The target is NADPH-dependent 1-acyldihydroxyacetone phosphate reductase from Agaricomycetes incertae sedis, possibly a single domain of it.

Target sequence: MVTSPKVVLITGCSKGGIGFSLCEEFASQGCKVYATARKLESMEGFAHENIEQLKLDVTSDEDVHEVISTVIEREGRIDVVVNNAGAACMGPLIDISMDDIRRTYETNTFSIIRMAKAIIPYMAARKSGTIVNIGSVVGETPTPWSGVYASTKSAWSSSVRAL

Starting nanobody (VHH), numbered sequentially: QVKLEESGGGLVQAGGSLRLSCAASGSTDNIFKMGWFRQAPGKEREFVADIFVLTGYTYYADSVKGRFTIYRDNYKNTVYLQMNSLKPEDTAVYYCNARGRGGGKQYWGQGTQVTVSS

In silico complex, binder last:
Amino acid sequence: MVTSPKVVLITGCSKGGIGFSLCEEFASQGCKVYATARKLESMEGFAHENIEQLKLDVTSDEDVHEVISTVIEREGRIDVVVNNAGAACMGPLIDISMDDIRRTYETNTFSIIRMAKAIIPYMAARKSGTIVNIGSVVGETPTPWSGVYASTKSAWSSSVRAL
Amino acid sequence: QVKLEESGGGLVQAGGSLRLSCAASGSTDNIFKMGWFRQAPGKEREFVADIFVLTGYTYYADSVKGRFTIYRDNYKNTVYLQMNSLKPEDTAVYYCNARGRGGGKQYWGQGTQVTVSS
């Protein structure tokens, strides 16, 4: 009765964050998990053997395509993508550079679109797949210092189900 | 099984152009990425260019950026490498490569010789 495990790709999986905990939970439920972060060393300490680690900068088209290529080559499928990667842009607006604002939007908002454009063709070819976009409590409860972060998370709060 | 058949190699003078072709046949539905590698005498095989079948995204080695273009004809299941501004250091056997979904599947062609004379 054992079927092939679901293959889950999760962004923003540095230790101490929600992504790390999601990797552990998906793995405990029998999924094959690909945990990703900008630096591999930030993902030390996973308890489950069915978690593979890959380096991924979600703001890079090349990195996104290469990570998806690696998972597709190894597993043949990706069943769930969890877009969790995020960047904080904290401080008074007058002190935050336009480059910092741009980087925050690249990570928190545009990365979701980049990931979707890269993965949806594979999910559509199988007529199966789920994209989960992690929202932030900060994005729904703004503070004086988190305005840029909140606006980037609020701009994208949805789940995409493939046909 | 996937079978890859290259063509279009030959002798050309520096500054010239060639177009390589790679026709894929067999169980091609599983291919998600195709590309070209090359191997000069006494050197290791090196990456040249890739194209992702479903997204159309392309990658190039730094040594060929701006001179080579990879593209695909979906109707004929064929990948091309347009090589312009050829240099003697581009002389090599060029191999077509395809990657299949799952199990780490790779397929290689027999190679086609490209010789660029000075």
């Amino acid at each position: 009765m054992v079927t092939s495990p679901k293959v889950v790709l999760i962004t923003g999986c540095s230790k101490g964050g929600i992504g790390f905990s999601l990797c552990e939970e998906f793995a405990s439920q029998g999924c094959k998990v690909y945990a990703t972060a900008r630096k591999l060393e930030s993902m030390e300490g996973f308890a489950h053997e069915n978690i593979e680690q890959l380096k991924l900068d979600v703001t890079s088209d090349e990195d996104v395509h290469e990570v998806i290529s690696t998972v597709i080559e190894r597993e043949g499928r990706i069943d769930v993508v969890v877009n969790n990667a995020g960047a904080a842009c904290m401080g008074p607006l007058i002190d935050i550079s336009m480059d910092d604002i741009r980087r925050t939007y690249e990570t928190n908002t545009f990365s979701i679109i980049r990931m979707a454009k890269a993965i949806i063709p594979y999910m559509a070819a199988r007529k199966s797949g789920t994209i989960v976009n992690i929202g932030s409590v900060v994005g729904e409860t703004p503070t004086p210092w988190s305005g840029v972060y909140a606006s980037t998370k609020s701009a994208w709060s949805s789940s995409v189900r493939a046909l | 099984q996937v079978k890859l058949e290259e063509s279009g190699g030959g002798l050309v003078q520096a500054g010239g152009s060639l177009r390589l072709s790679c026709a894929a046949s067999g169980s091609t539905d599983n291919i998600f990425k195709m590309g070209w590698f090359r191997q000069a005498p006494g050197k290791e095989r090196e990456f040249v260019a890739d194209i992702f079948v479903l997204t159309g995204y392309t990658y190039y080695a730094d040594s060929v950026k701006g001179r080579f273009t990879i593209y695909r004809d979906n109707y004929k299941n064929t990948v091309y490498l347009q090589m312009n501004s050829l240099k003697p250091e581009d002389t090599a056997v060029y191999y077509c490569n395809a990657r299949g979904r799952g199990g780490g599947k790779q397929y290689w062609g027999q190679g086609t010789q490209v010789t660029v004379s000075s």

Every structure and binding outcome here comes from prediction, and nothing was measured.

## Y59->W

Y59->W, in the nanobody's CDR2, gave a poorer predicted binder than the starting sequence. The tyrosine had lain against target E62 and H65 and made hydrogen bonds to the target's helical backbone at E62 and E66. Tryptophan touched D61 and H65 but lost those bonds. Binder D50 gained a hydrogen bond to target H65, while binder L54 left target P121 and Y122, suggesting that the larger ring shifted the loop. The starting sequence remained the parent.

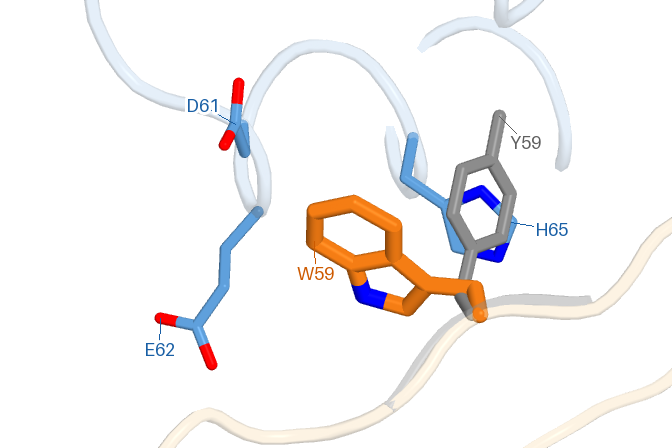
Y59->W near target D61, E62 and H65, with the old binder laid onto the new pose; close-ups show the old side chain in gray, the new in orange and target residues in blue. Dashes in these pictures mark polar contacts in a single prediction; the text follows the consensus of the predictions, so the two can differ.

## T55->D + G103->Q

Predicted affinity increased with T55->D + G103->Q. In CDR2, T55 had rested against target A118, whereas aspartate formed a hydrogen bond to target H65, a natural partner for a carboxylate. In CDR3, glutamine kept the glycine's main-chain hydrogen bonds to target E73 and R74. The new bond to histidine is a plausible source of the gain, but neither mutation was tested alone. Both were carried into the parent sequence.

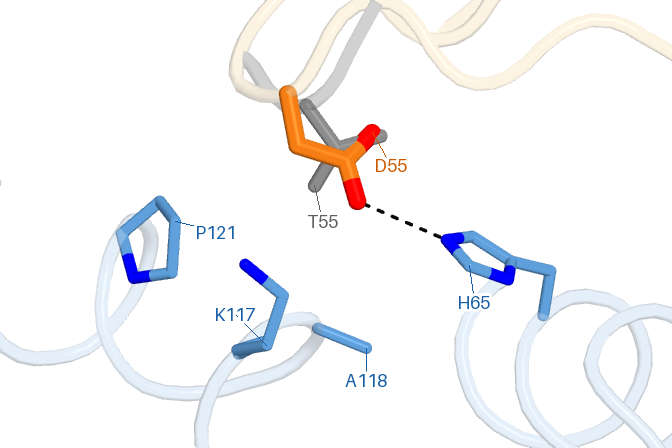
T55->D with target H65, K117, A118 and P121.

## Y57->P

The calculation disfavored Y57->P. This CDR2 tyrosine had stretched across target D61, E62 and H65, with a hydrogen bond to the backbone of E62. Proline touched target P121 instead, and the interface rearranged: binder K33 and D50 bonded to target H65, while binder L54 traded target P121 and Y122 for A125. These contacts apparently did not make up for the lost ones, and the parent was kept.

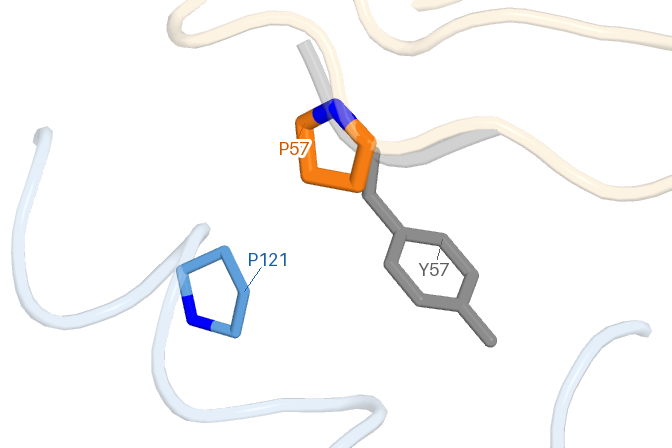
Y57->P beside target P121, with the old binder laid onto the new pose.

## D55->Y

D55->Y made the nanobody much less likely to bind, by the model. It removed the carboxylate that had bonded to target H65, and no reliable complex emerged. Since both threonine and aspartate had been accommodated here, the bulk of the ring may have mattered as well as the lost bond. D55 stayed.

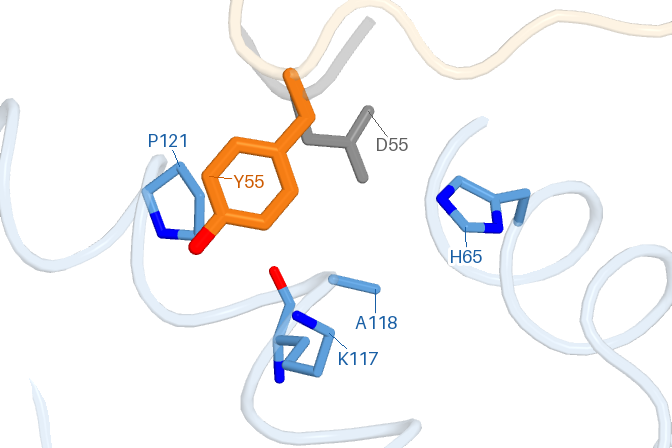
D55->Y laid onto the earlier pose, near target H65, K117, A118 and P121.

## F32->Y

Predicted affinity fell sharply with F32->Y, in CDR1. The phenylalanine had nestled against S69, I72 and E73 on the target helix, and with tyrosine the model could not place the nanobody with confidence. The only difference is a hydroxyl, so I would infer that the tip of the ring had little room or no suitable polar partner. The mutation was dropped.

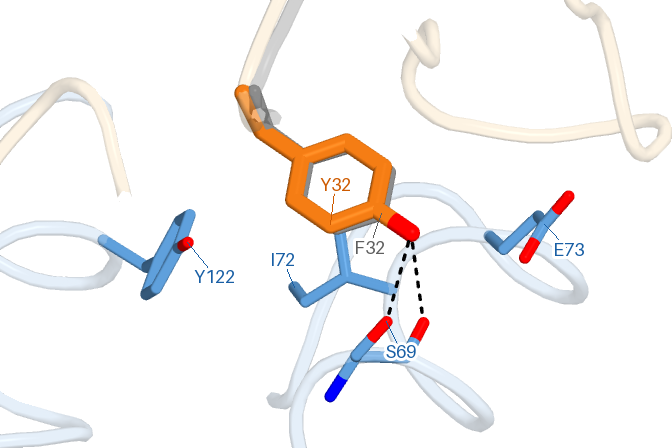
F32->Y with target S69, I72, E73 and Y122.

## Y57->K + Y59->W

The pair Y57->K + Y59->W was strongly disfavored by the calculation and yielded no trustworthy structure. It removed both CDR2 tyrosines, which in the parent touched and hydrogen-bonded to target E62. Lysine might seem suited to this acidic patch, but it lacks the flat face that Y57 presented to target D61, E62 and H65. The loss cannot be apportioned between the mutations, and neither was kept.

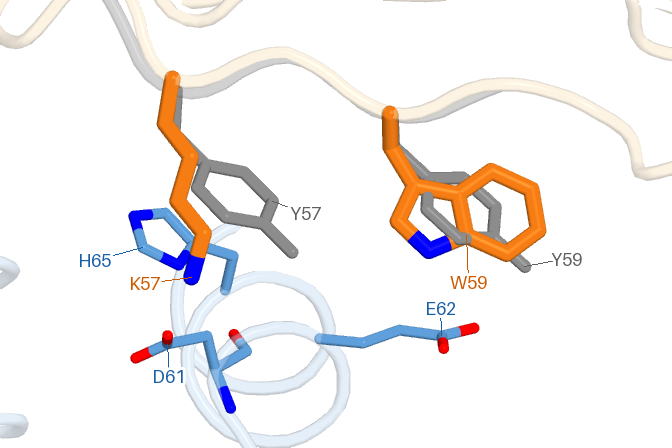
Y57->K + Y59->W laid onto the earlier pose, near target D61, E62 and H65.

## K33->M

K33->M was expected to be a much weaker binder. The CDR1 lysine had donated a hydrogen bond to target S69, which methionine only grazed. Methionine has a similar reach but no amino group, so the charged, hydrogen-bonding tip was probably what counted. The parent retained K33.

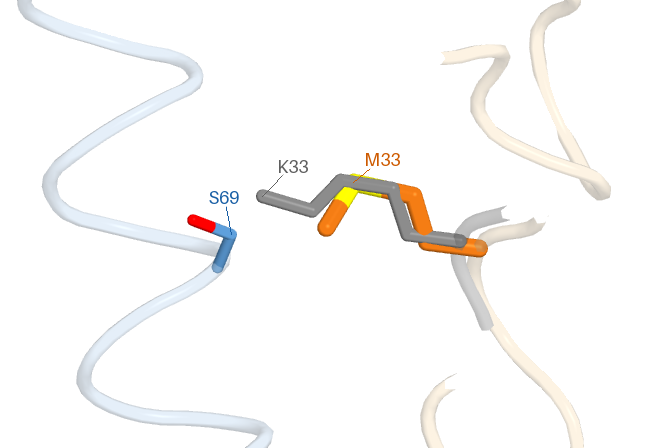
K33->M beside target S69.

## F32->N

With F32->N, the variant was a far poorer predicted binder and had no dependable docking. A small polar amide could hardly cover target S69, I72 and E73 as the phenyl ring had. Taken with the tyrosine result, this suggested that the site prefers a sizeable, wholly nonpolar side chain. F32 was kept.

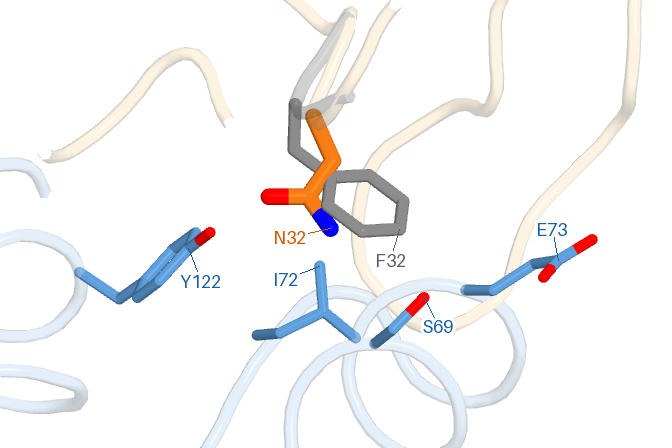
F32->N laid onto the earlier pose, near target S69, I72, E73 and Y122.

## F32->P + Y57->F

F32->P + Y57->F greatly decreased predicted affinity, leaving the binding mode uncertain. Proline removed the CDR1 ring from target S69, I72 and E73 and would also constrain the loop. Phenylalanine at binder position 57 kept a ring but lacked the hydroxyl, the likely donor to the backbone of target E62. Because position 32 was already sensitive, this did not show whether that hydroxyl was needed. Both mutations were discarded.

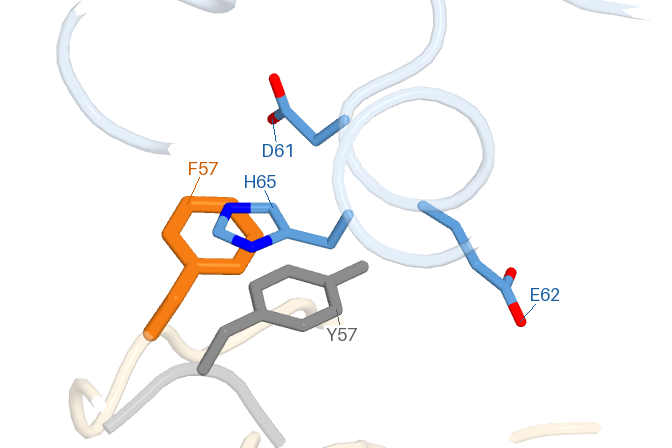
Y57->F with target D61, E62 and H65.

## F52->N

F52->N was less likely to bind than the parent, by the model. The CDR2 phenylalanine had leaned on target H65 and S69, while asparagine hydrogen-bonded to target Y122. Binder R99 gained a salt bridge to target E66, and binder Q106 a hydrogen bond to target E73. However, binder D55 lost its bond to target H65, and binder Y57 lost its contact with target D61 and its bond to E62. The ring therefore seemed to help seat the rest of CDR2, and it was retained.

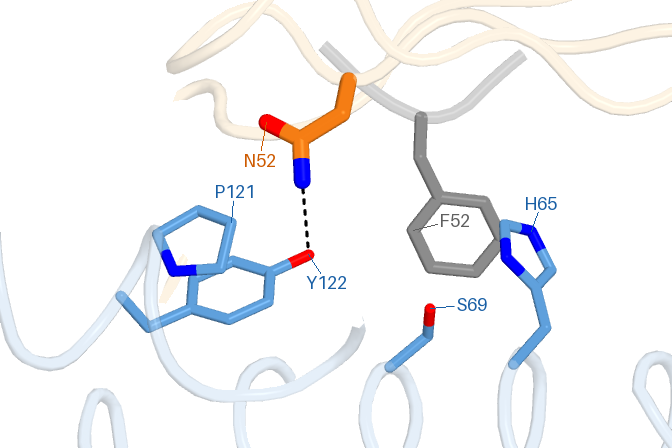
F52->N with target H65, S69, P121 and Y122.

## F32->Y + D55->W

The calculation heavily disfavored F32->Y + D55->W and settled on no convincing complex. The variant added a hydroxyl to the ring that had sat against target S69, I72 and E73, and replaced the carboxylate partner of target H65 with a bulky indole. F32->Y had caused a large predicted loss alone, so tryptophan's own effect could not be judged. The parent was unchanged.

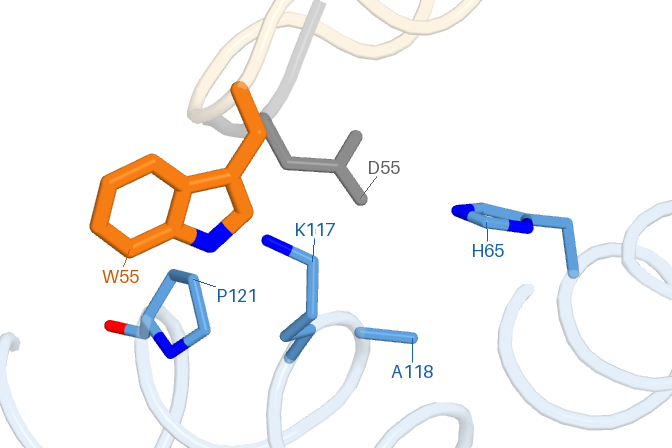
D55->W laid onto the earlier pose, near target H65, K117, A118 and P121.

## Y57->H

Y57->H was expected to bind far more weakly, and its position on the target was unresolved. Histidine is aromatic and can donate a hydrogen bond, but it is shorter than tyrosine. It probably could not both cover target D61, E62 and H65 and reach the backbone of E62. Y57 stayed.

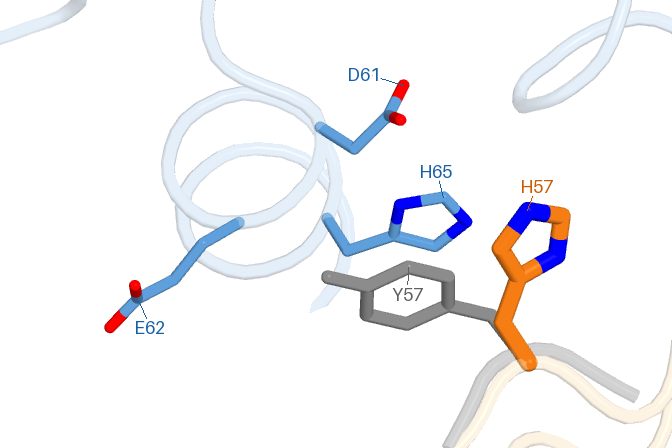
Y57->H laid onto the earlier pose, near target D61, E62 and H65.

## Y57->I

Predicted affinity also dropped steeply with Y57->I, again without a credible complex. Isoleucine offers a nonpolar surface, but neither a flat ring to lay against target H65 nor a side-chain donor for the backbone of target E62. Hydrophobicity alone appeared insufficient, and the mutation was not kept.

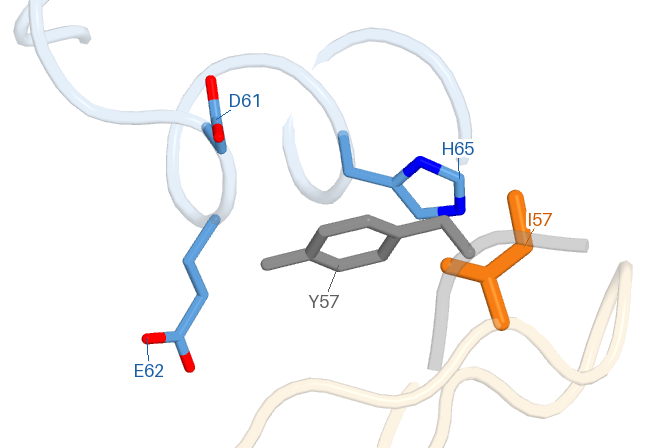
Y57->I with target D61, E62 and H65.

## Y57->K + R99->N

Y57->K + R99->N gave a much poorer predicted binder that the model could not dock reliably. Besides removing the tyrosine from target D61, E62 and H65, it replaced the CDR3 arginine that had formed a salt bridge with target E73. Short, neutral asparagine cannot make that ion pair. Either change could have been responsible, and neither was carried forward.

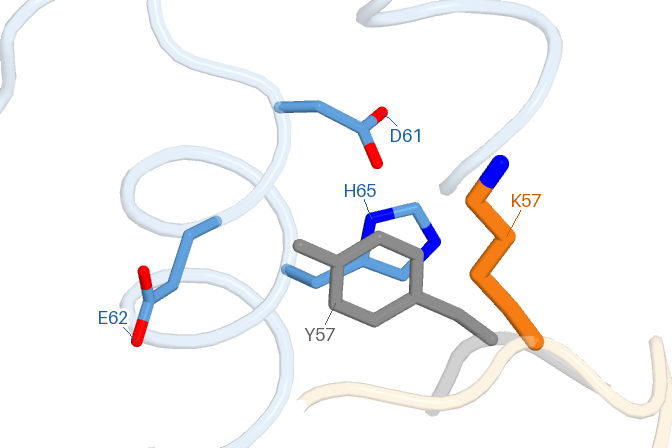
Y57->K with target D61, E62 and H65.

## Y57->D

Y57->D left the nanobody far less likely to bind, by the model, with no well-defined complex. Aspartate gave up the ring and would bring negative charge near target D61 and E62. Repulsion may have contributed, but neutral replacements had also fared badly, so loss of the tyrosine is the simpler explanation. Why proline had cost less is not clear from the contacts. The parent kept Y57.

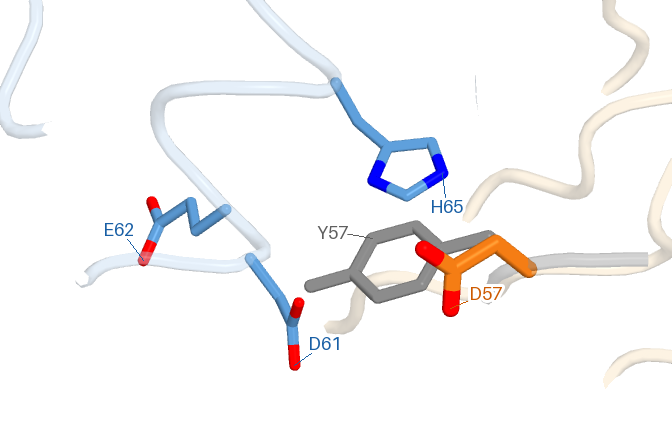
Y57->D laid onto the earlier pose, near target D61, E62 and H65.

## F32->Y + Y57->Q

F32->Y + Y57->Q was strongly disfavored in the calculation, and no binding mode could be trusted. It altered the ring facing target S69, I72 and E73 and put a flexible amide in place of the ring facing target D61, E62 and H65. With F32->Y already damaging alone, it revealed little about glutamine. Both mutations were set aside.

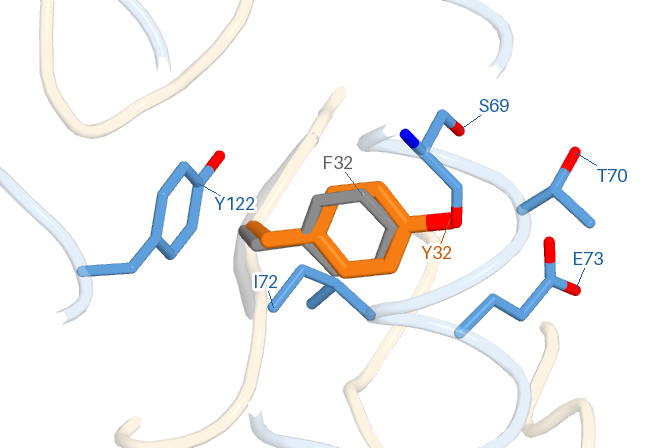
F32->Y laid onto the earlier pose, near target S69, T70, I72, E73 and Y122.

## Y59->R

Y59->R was a better predicted binder than the parent. The tyrosine had touched and hydrogen-bonded to target E62, whereas arginine formed a salt bridge with target E66, one helical turn along. A long, positive side chain suits this acidic surface, and it presumably supplied a polar anchor that tryptophan had not. This variant became the parent sequence.

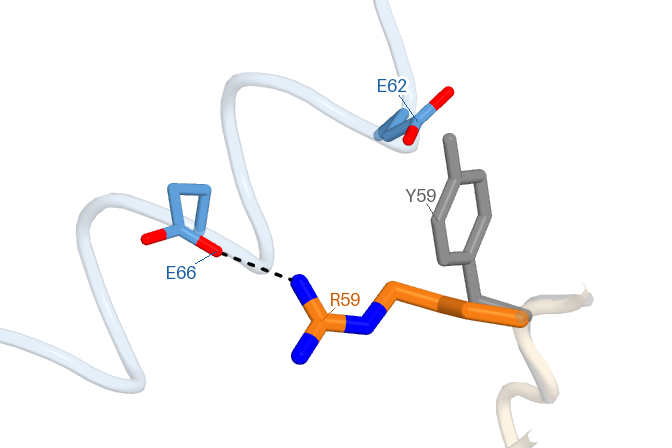
Y59->R with target E62 and E66.

## R101->Y

R101->Y was expected to be a stronger binder than that new parent. The CDR3 arginine had touched only target I72, with no salt bridge to use its charge. Tyrosine kept that contact and extended to target G76, in the loop after the helix, and Y122. A broad ring probably fitted this uncharged patch better, and the mutation was kept.

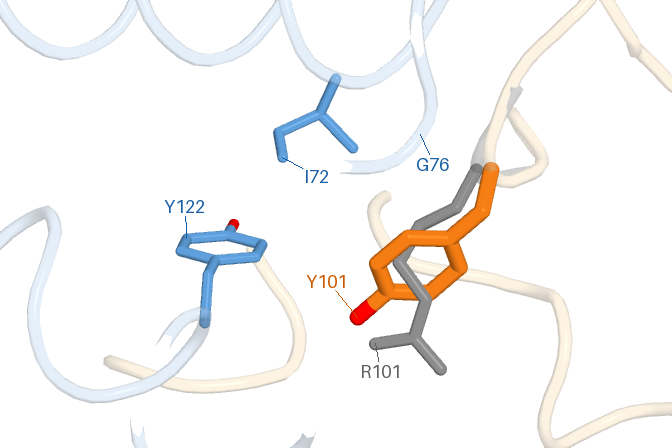
R101->Y with target I72, G76 and Y122.

## The resulting design

The best design carried T55->D + Y59->R + R101->Y + G103->Q. It was a far better predicted binder than the starting nanobody, with a confidently modelled interface.

Its sequence: QVKLEESGGGLVQAGGSLRLSCAASGSTDNIFKMGWFRQAPGKEREFVADIFVLDGYTRYADSVKGRFTIYRDNYKNTVYLQMNSLKPEDTAVYYCNARGYGQGKQYWGQGTQVTVSS

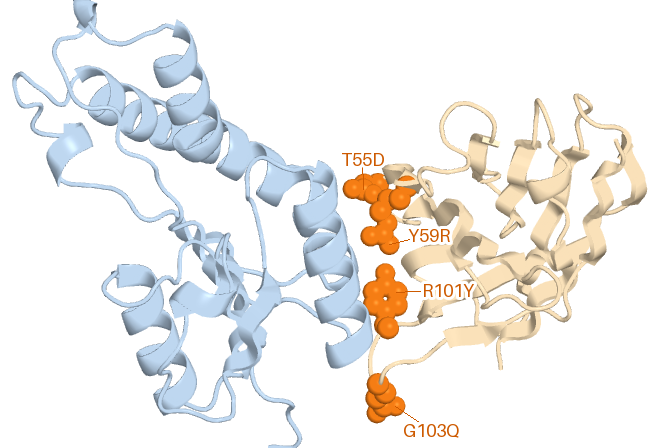
The whole final complex, with the target in pale blue, the binder in pale orange and side chains that differ from the start as orange spheres.

## What this target wants

The predictions favored a binder that followed the target helix from D61 to R74 and also reached the nearby helical residues P121 and Y122. At the acidic end, they favored binder Y57 lying across target D61, E62 and H65 and bonding to the backbone, with a long cation, R59, paired with target E66. Target H65 was served by a ring at binder F52 and a small hydrogen-bond acceptor at D55, although the aspartate's benefit was never separated from that of Q103.

Farther along, the model preferred an unsubstituted phenyl ring at binder F32, against target S69, I72 and E73, and the amino group of binder K33 bonded to target S69. It also favored an aromatic side chain at binder position 101, spanning target I72, G76 and Y122. The other contacts were retained without being tested in isolation: binder L54 against target P121 and Y122, binder R99 paired with target E73, and the main chain of binder residues 102 to 104 bonded to that of target I72 to R74.

The predictions argued most strongly against replacing binder F32 or Y57, even with similar residues, removing the amino group of K33, or putting a bulky ring at position 55. To a lesser degree, they disfavored asparagine at 52 and tryptophan at 59. They favored preserving these anchors and matching the flanking positions to the target, with positive charge beside its glutamates and an aromatic ring over its uncharged patch.